Interviewer: What is the target, and where does the binder sit?

Designer: It is a CinA C-terminal domain-containing protein from an unclassified Porphyromonas. The binder, a nanobody, is modelled against strands and a neighbouring helix. Every structure and outcome here comes from prediction, with no binding measured.

Interviewer: The target sequence is: MEELIERIHTLCLKTKLTLATAESCTGGRLASLLTSISGASNVFRSGVIAYSADCKTSLLGVSADLITKHTVVSSEVAEAMACGVTQLIKADIGLATTGIAGPTGGTKQTPVGSVWIALNYREKTSSRLLHLSGNRAEIIEQTCHELLTELRQMLQTLADE

The starting nanobody is: QVQLVETGGGLVQPGGSLRLSCTASGFISNVFNVTWYRQAPGKQRELVAVIFIRFGITNYTDSVRGRFTISRDNTKNMVYLQMNSLKPEDTAVYYCNVSTNSSWGQGTQVTVSS

Predicted complex (target, then binder):
Amino acid sequence: MEELIERIHTLCLKTKLTLATAESCTGGRLASLLTSISGASNVFRSGVIAYSADCKTSLLGVSADLITKHTVVSSEVAEAMACGVTQLIKADIGLATTGIAGPTGGTKQTPVGSVWIALNYREKTSSRLLHLSGNRAEIIEQTCHELLTELRQMLQTLADE
Amino acid sequence: QVQLVETGGGLVQPGGSLRLSCTASGFISNVFNVTWYRQAPGKQRELVAVIFIRFGITNYTDSVRGRFTISRDNTKNMVYLQMNSLKPEDTAVYYCNVSTNSSWGQGTQVTVSS
């Protein structure tokens, strides 16, 4: 984890890109990791913990109709969170997490460990569904690791252009 | 997991061209990237080219930069690797994969020999 964060920070400085986070199930852990090293303020601008559904609307502008139609554990809501935080914070990249960290709150269709991660860059958004196992803390940590790994790969690609 | 099938391999002379296809059985809009890899006999599998599907950004390993082009068809679940100016060193089994898959397909053999 520490090496991954250092690499992301170096690549963000090289590409002159800034980050914002929109967290639900990760509860601030993603922002905590991104700020865990000295000089993080050059890269990380801000984060929003939009934990309840209505706060996703009021803080990030996620449509209430979108939440009703797709639920908060969906690609549509995760992508809207990532886009919303990018616009709110005026960052270059928005990162979002929403899902079921457990041990309760899962269903047969959306079991514990179902987490959507999303990344917004230049008004385009990519998302992926994770199928994680373990306890609540392990699911949260794995969610952060998976999203930060995708971010590092994208930043490396941009740096090599 | 998304089911991916590699096609288009074959035997070509040095300087020749091939176009590999990676065909997906499901939607690839819910993945960050599609990546081509290759594995030569006795060597580890290595990254060749990557495309970030929604962002349209691409990258290549240095040994193929300027010779290979990764692209996608927006109307089909297909990603291509156009391989030009092929060299004997490009001889390998080529695989495509996505970050959500833990297993590999059968790949497609590319052999560059005079």
């Amino acid at each position: 984890m520490e090496e991954l964060i250092e690499r992301i920070h170096t690549l963000c400085l090289k590409t002159k890109l800034t980050l914002a986070t929109a967290e639900s199930c990760t509860g601030g852990r993603l922002a905590s990791l991104l700020t865990s090293i000295s000089g993080a303020s050059n890269v990380f601008r801000s984060g929003v913990i939009a934990y309840s559904a209505d706060c996703k609307t009021s803080l990030l502008g996620v449509s209430a109709d979108l939440i009703t139609k797709h639920t908060v554990v969906s690609s549509e809501v995760a992508e809207a969170m990532a886009c919303g935080v990018t616009q709110l914070i005026k960052a270059d990249i928005g990162l979002a997490t929403t899902g079921i960290a457990g041990p309760t709150g899962g269903t047969k269709q959306t079991p514990v460990g179902s987490v959507w991660i999303a990344l917004n860059y230049r008004e385009k958004t990519s998302s992926r569904l994770l199928h994680l196992s373990g306890n609540r803390a392990e699911i949260i940590e794995q969610t952060c690791h998976e999203l930060l790994t995708e971010l590092r790969q994208m930043l490396q690609t941009l740096a090599d252009e | 997991q998304v089911q991916l099938v590699e096609t288009g391999g074959g035997l070509v002379q040095p300087g020749g061209s091939l176009r590999l296809s990676c065909t997906a059985s499901g939607f690839i809009s819910n993945v960050f990237n599609v990546t081509w890899y290759r594995q030569a006999p006795g060597k580890q599998r290595e990254l060749v080219a990557v495309i970030f599907i929604r962002f349209g950004i691409t990258n290549y390993t240095d040994s193929v930069r300027g010779r290979f082009t990764i692209s996608r068809d927006n109307t089909k679940n297909m990603v291509y690797l156009q391989m030009n100016s092929l060299k004997p060193e490009d001889t390998a089994v080529y695989y495509c994969n996505v970050s959500t898959n833990s297993s590999w397909g059968q790949g497609t053999q590319v052999t560059v020999s005079s």

Numbering runs sequentially along each chain, with no antibody scheme. Binder T58, in CDR2, grazes target T157 and E161. What does T58W do?

Designer: It is predicted to be deleterious. Tryptophan also only grazes them. Binder V50 and N59 gain contacts, but CDR1 loses several, including V31's backbone hydrogen bond to target S126, suggesting that the nanobody shifts.

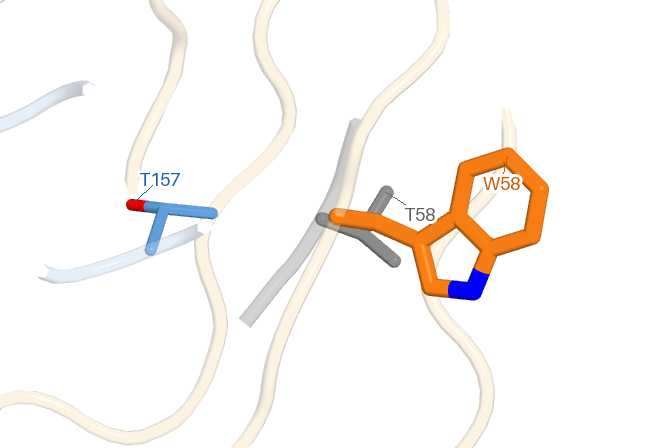
T58W beside target T157, with the old side chain gray, the new one orange and target residues blue. In every panel, a dashed line is a polar contact in that particular model; the description keeps to bonds found in a majority of the models.

Interviewer: Binder S99, in CDR3, hydrogen-bonds to target E150. What about S99T?

Designer: The prediction is neutral, so serine stays. Threonine merely brushes target R128, E150 and Q153, so that bond may contribute little.

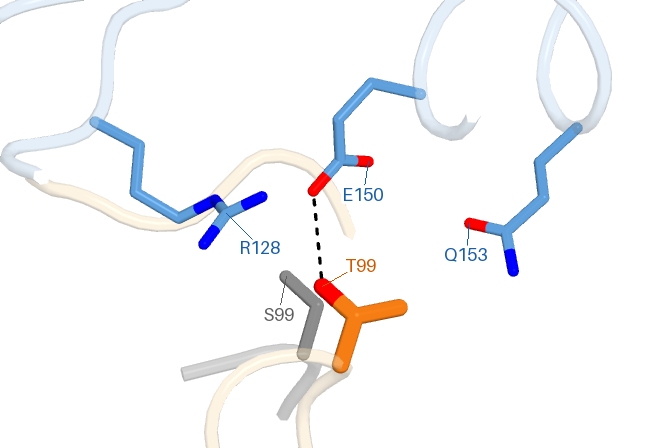
S99T with target R128, E150 and Q153.

Interviewer: In CDR1, binder F32 lies against target I117, A118, L119, S126, S127, R128 and E150. And F32R?

Designer: That is predicted to be strongly deleterious, and the mutant cannot be placed reliably. A charge probably suits this partly hydrophobic pocket poorly.

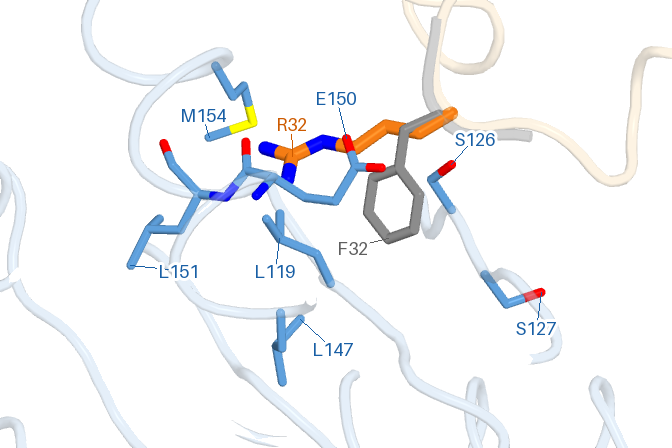
F32R laid onto the earlier pose, with target L119, S126, S127, L147, E150, L151 and M154.

Interviewer: Binder N30 in CDR1 rests on target W116, and binder I57 in CDR2 on target T157 and L158. How does N30I with I57V fare?

Designer: The pair comes out strongly deleterious, with no dependable binding mode. Neither mutation can be blamed individually.

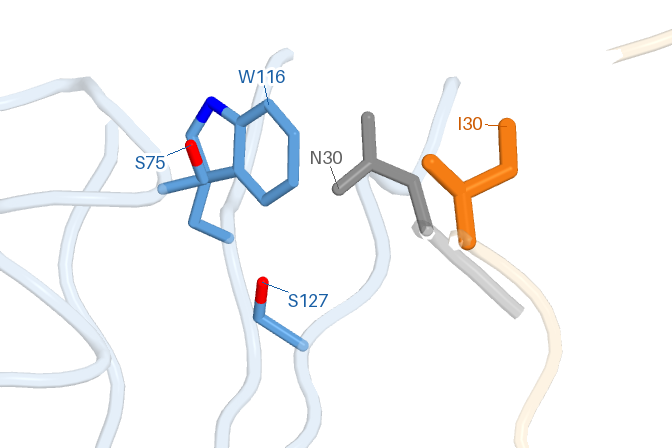
N30I with target S75, W116 and S127.

Interviewer: Back in the pocket between strands and helix, what about binder F32T?

Designer: It is predicted to be strongly deleterious, leaving the placement uncertain. Threonine is probably too small to fill the ring's space.

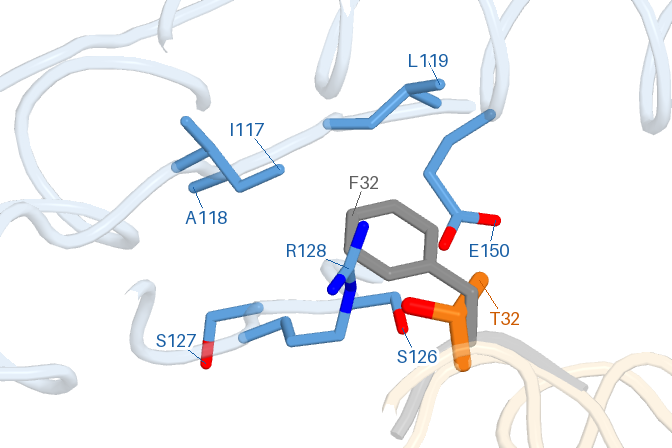
F32T laid onto the earlier pose, with target I117, A118, L119, S126, S127, R128 and E150.

Interviewer: Suppose F32E changes that pocket residue while S99I replaces the serine bonded to target E150?

Designer: The prediction is strongly deleterious, with no trustworthy arrangement. Burying an acid near E150 could be costly, though isoleucine may contribute too.

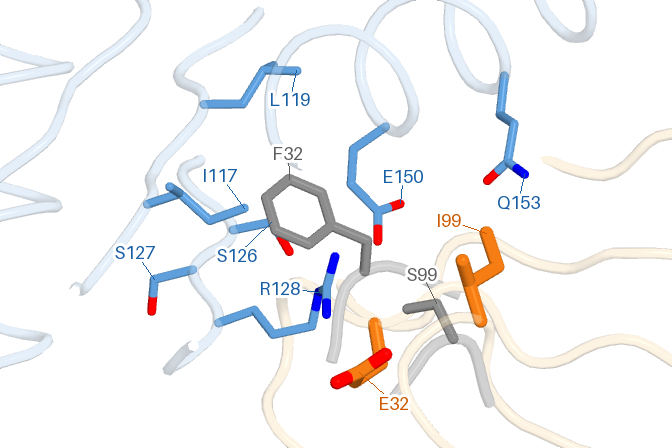
F32E and S99I laid onto the earlier pose, with target I117, L119, S126, S127, R128, E150 and Q153.

Interviewer: Binder F52, in CDR2, sits against target helix residues Q153, M154 and T157. What follows from F52Y?

Designer: A deleterious effect is predicted. Tyrosine hydrogen-bonds to the M154 backbone, and binder I57 reaches target Y121. However, Q153 loses both the ring's packing and its hydrogen bond with binder N33, which may outweigh the gains.

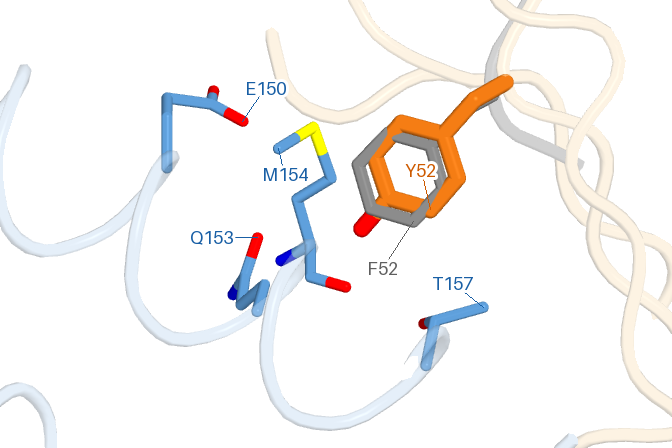
F52Y with target E150, Q153, M154 and T157.

Interviewer: Binder R54, in CDR2, forms a salt bridge with target E79, hydrogen-bonds to the T125 backbone and contacts T125 and S126. What if R54W accompanies F52Y?

Designer: Together they are predicted to be strongly deleterious, and no reliable complex emerges. Since F52Y alone costs less, the bulky tryptophan probably adds harm.

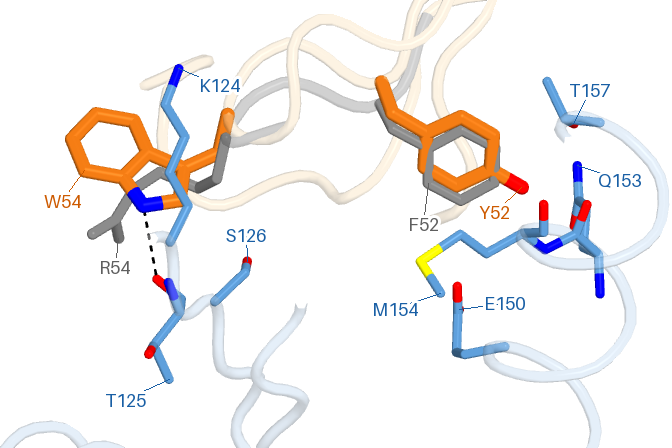
F52Y and R54W with target K124, T125, S126, E150, Q153, M154 and T157.

Interviewer: Binder T100, in CDR3, leans on target R128. What about T100S?

Designer: It is predicted to be beneficial and enters the working design. Serine lacks threonine's methyl but still meets R128, so the contacts don't explain the gain.

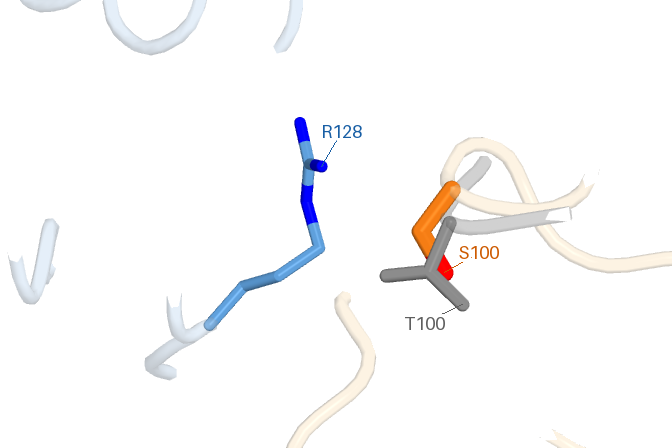
T100S with target R128.

Interviewer: And F52W, where the binder's ring meets target Q153, M154 and T157?

Designer: The prediction is beneficial, so this is carried forward too. Tryptophan keeps all three contacts and hydrogen-bonds to T157. Its broad ring probably covers the helix well while offering a polar group.

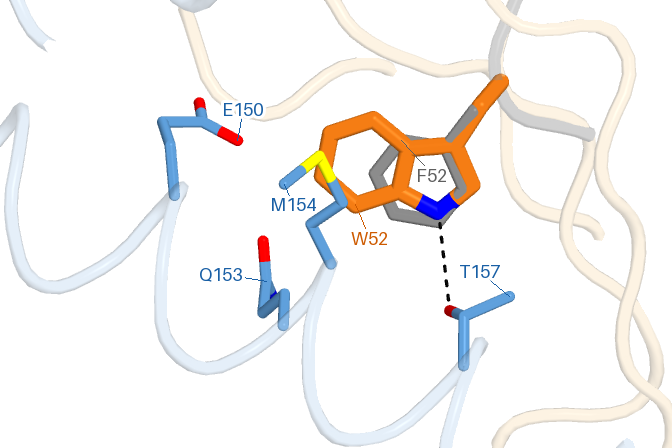
F52W with target E150, Q153, M154 and T157.

Interviewer: Binder F32 still occupies its pocket by target L119. How does F32Y do?

Designer: It comes out strongly deleterious, without a credible placement. The pocket may have no room for even an added hydroxyl, or no partner for it.

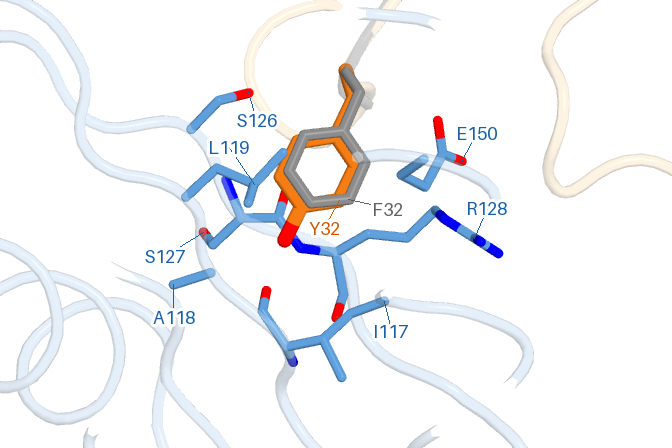
F32Y laid onto the earlier pose, with target I117, A118, L119, S126, S127, R128 and E150.

Interviewer: What about N30D with S99Q, changing the binder's contacts with target W116 and E150?

Designer: This mutant is predicted to be strongly deleterious. Aspartate leaves W116 and only skims target S127 and R128, while glutamine touches E150 without hydrogen-bonding. Binder V31 loses its bond to target S126, so a disturbed CDR1 may be responsible.

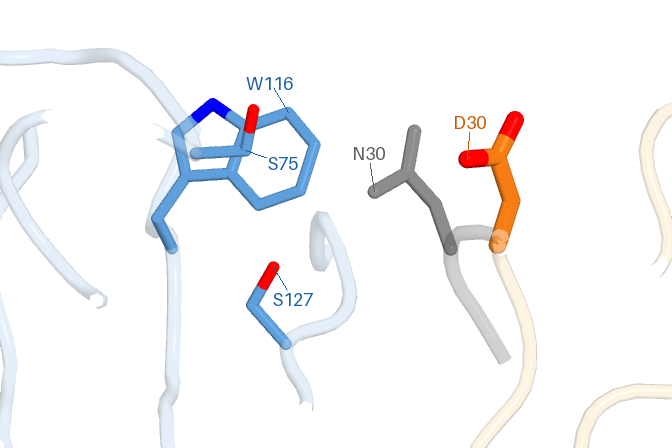
N30D with target S75, W116 and S127.

Interviewer: And N30F with S100A, where the binder meets target W116 and R128?

Designer: The predicted effect is deleterious. Phenylalanine keeps W116 and reaches target S75, but alanine hardly meets R128, and binder V31's backbone bond disappears. Either loss could matter.

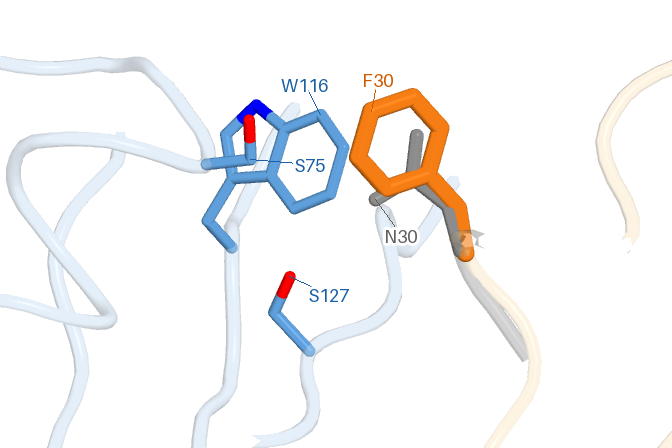
N30F with target S75, W116 and S127.

Interviewer: Binder R54 still engages target E79, T125 and S126. What does R54F do?

Designer: It is predicted to be strongly deleterious. Phenylalanine retains only S126, although binder S100 gains a hydrogen bond to target R128. An aromatic ring probably fits this polar spot poorly.

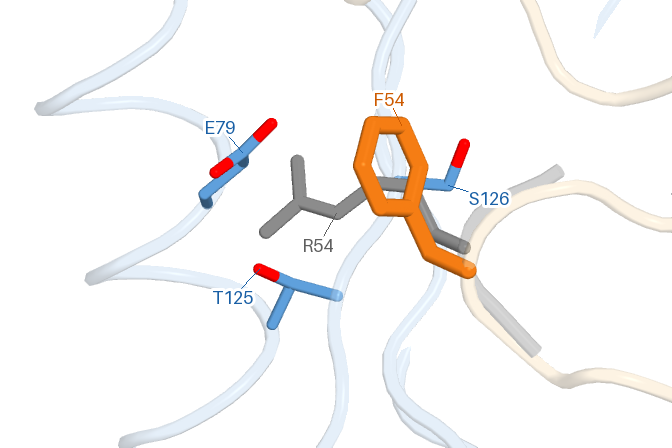
R54F with target E79, T125 and S126.

Interviewer: Binder N33, in CDR1, now only grazes target E150 and Q153. What about N33R, with R54K replacing the arginine that bridges to target E79?

Designer: The pair is predicted to be beneficial, and both join the working design. R33 forms a salt bridge with E150 and lies against Q153. K54 stays on target T125 and S126 without the old salt bridge or hydrogen bond. The new charge pair may drive the gain, but neither mutation appears alone.

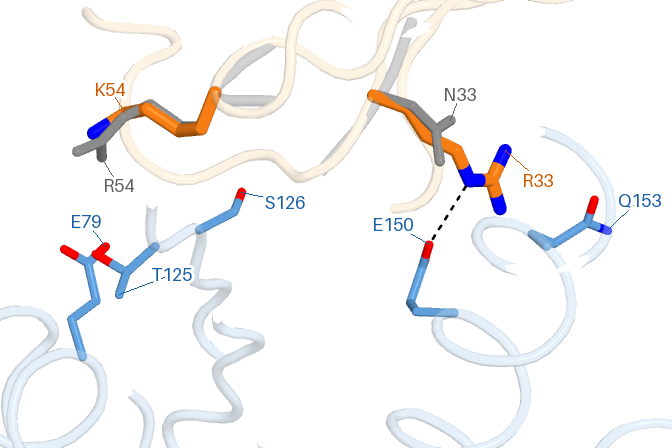
R54K and N33R with target E79, T125, S126, E150 and Q153.

Interviewer: Binder W52 covers target Q153, M154 and T157, hydrogen-bonding to T157. And W52M?

Designer: A strongly deleterious effect is predicted. Methionine keeps only M154, probably because a slim chain cannot replace the ring's broad face.

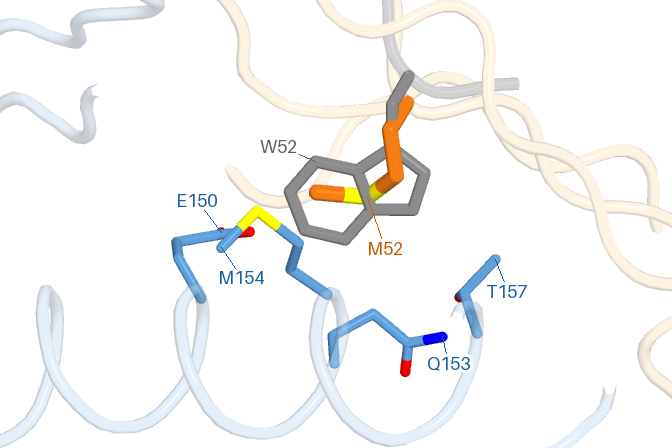
W52M with target E150, Q153, M154 and T157.

Interviewer: Which design comes out best overall?

Designer: The one carrying N33R, F52W, R54K and T100S. It is predicted to be far better than the start, with a confidently modelled interface.

Its sequence is: QVQLVETGGGLVQPGGSLRLSCTASGFISNVFRVTWYRQAPGKQRELVAVIWIKFGITNYTDSVRGRFTISRDNTKNMVYLQMNSLKPEDTAVYYCNVSSNSSWGQGTQVTVSS

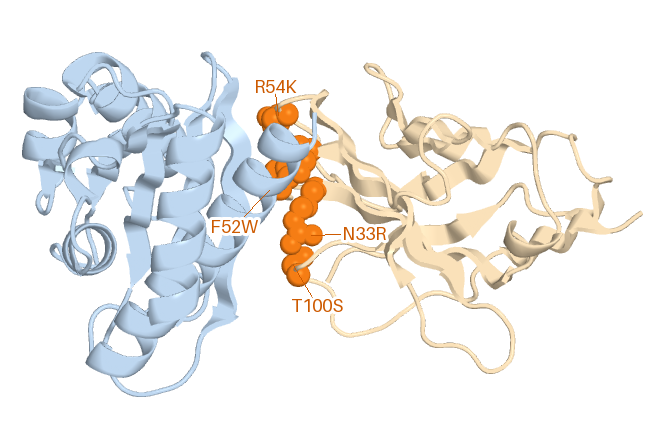
The whole final complex, with the target pale blue, the binder pale orange and side chains that differ from the start as orange spheres.

Interviewer: So what does this target want from a binder?

Designer: The predictions favor phenylalanine at binder position 32, in the pocket by target L119, and tryptophan at 52, across the helix. They favor arginine at 33, facing target E150, together with lysine at 54, and serine at 100.

They also favor keeping binder N30 on target W116 and binder V31's backbone bond to target S126. Binder F55 and I57 supply hydrophobic packing and N59 hydrogen-bonds to target D160, though none is varied alone.

They disfavor charged, small or hydroxyl-bearing replacements at 32, tyrosine or methionine at 52, aromatics at 54 and tryptophan at 58. An added contact tends not to help when established ones are lost with it.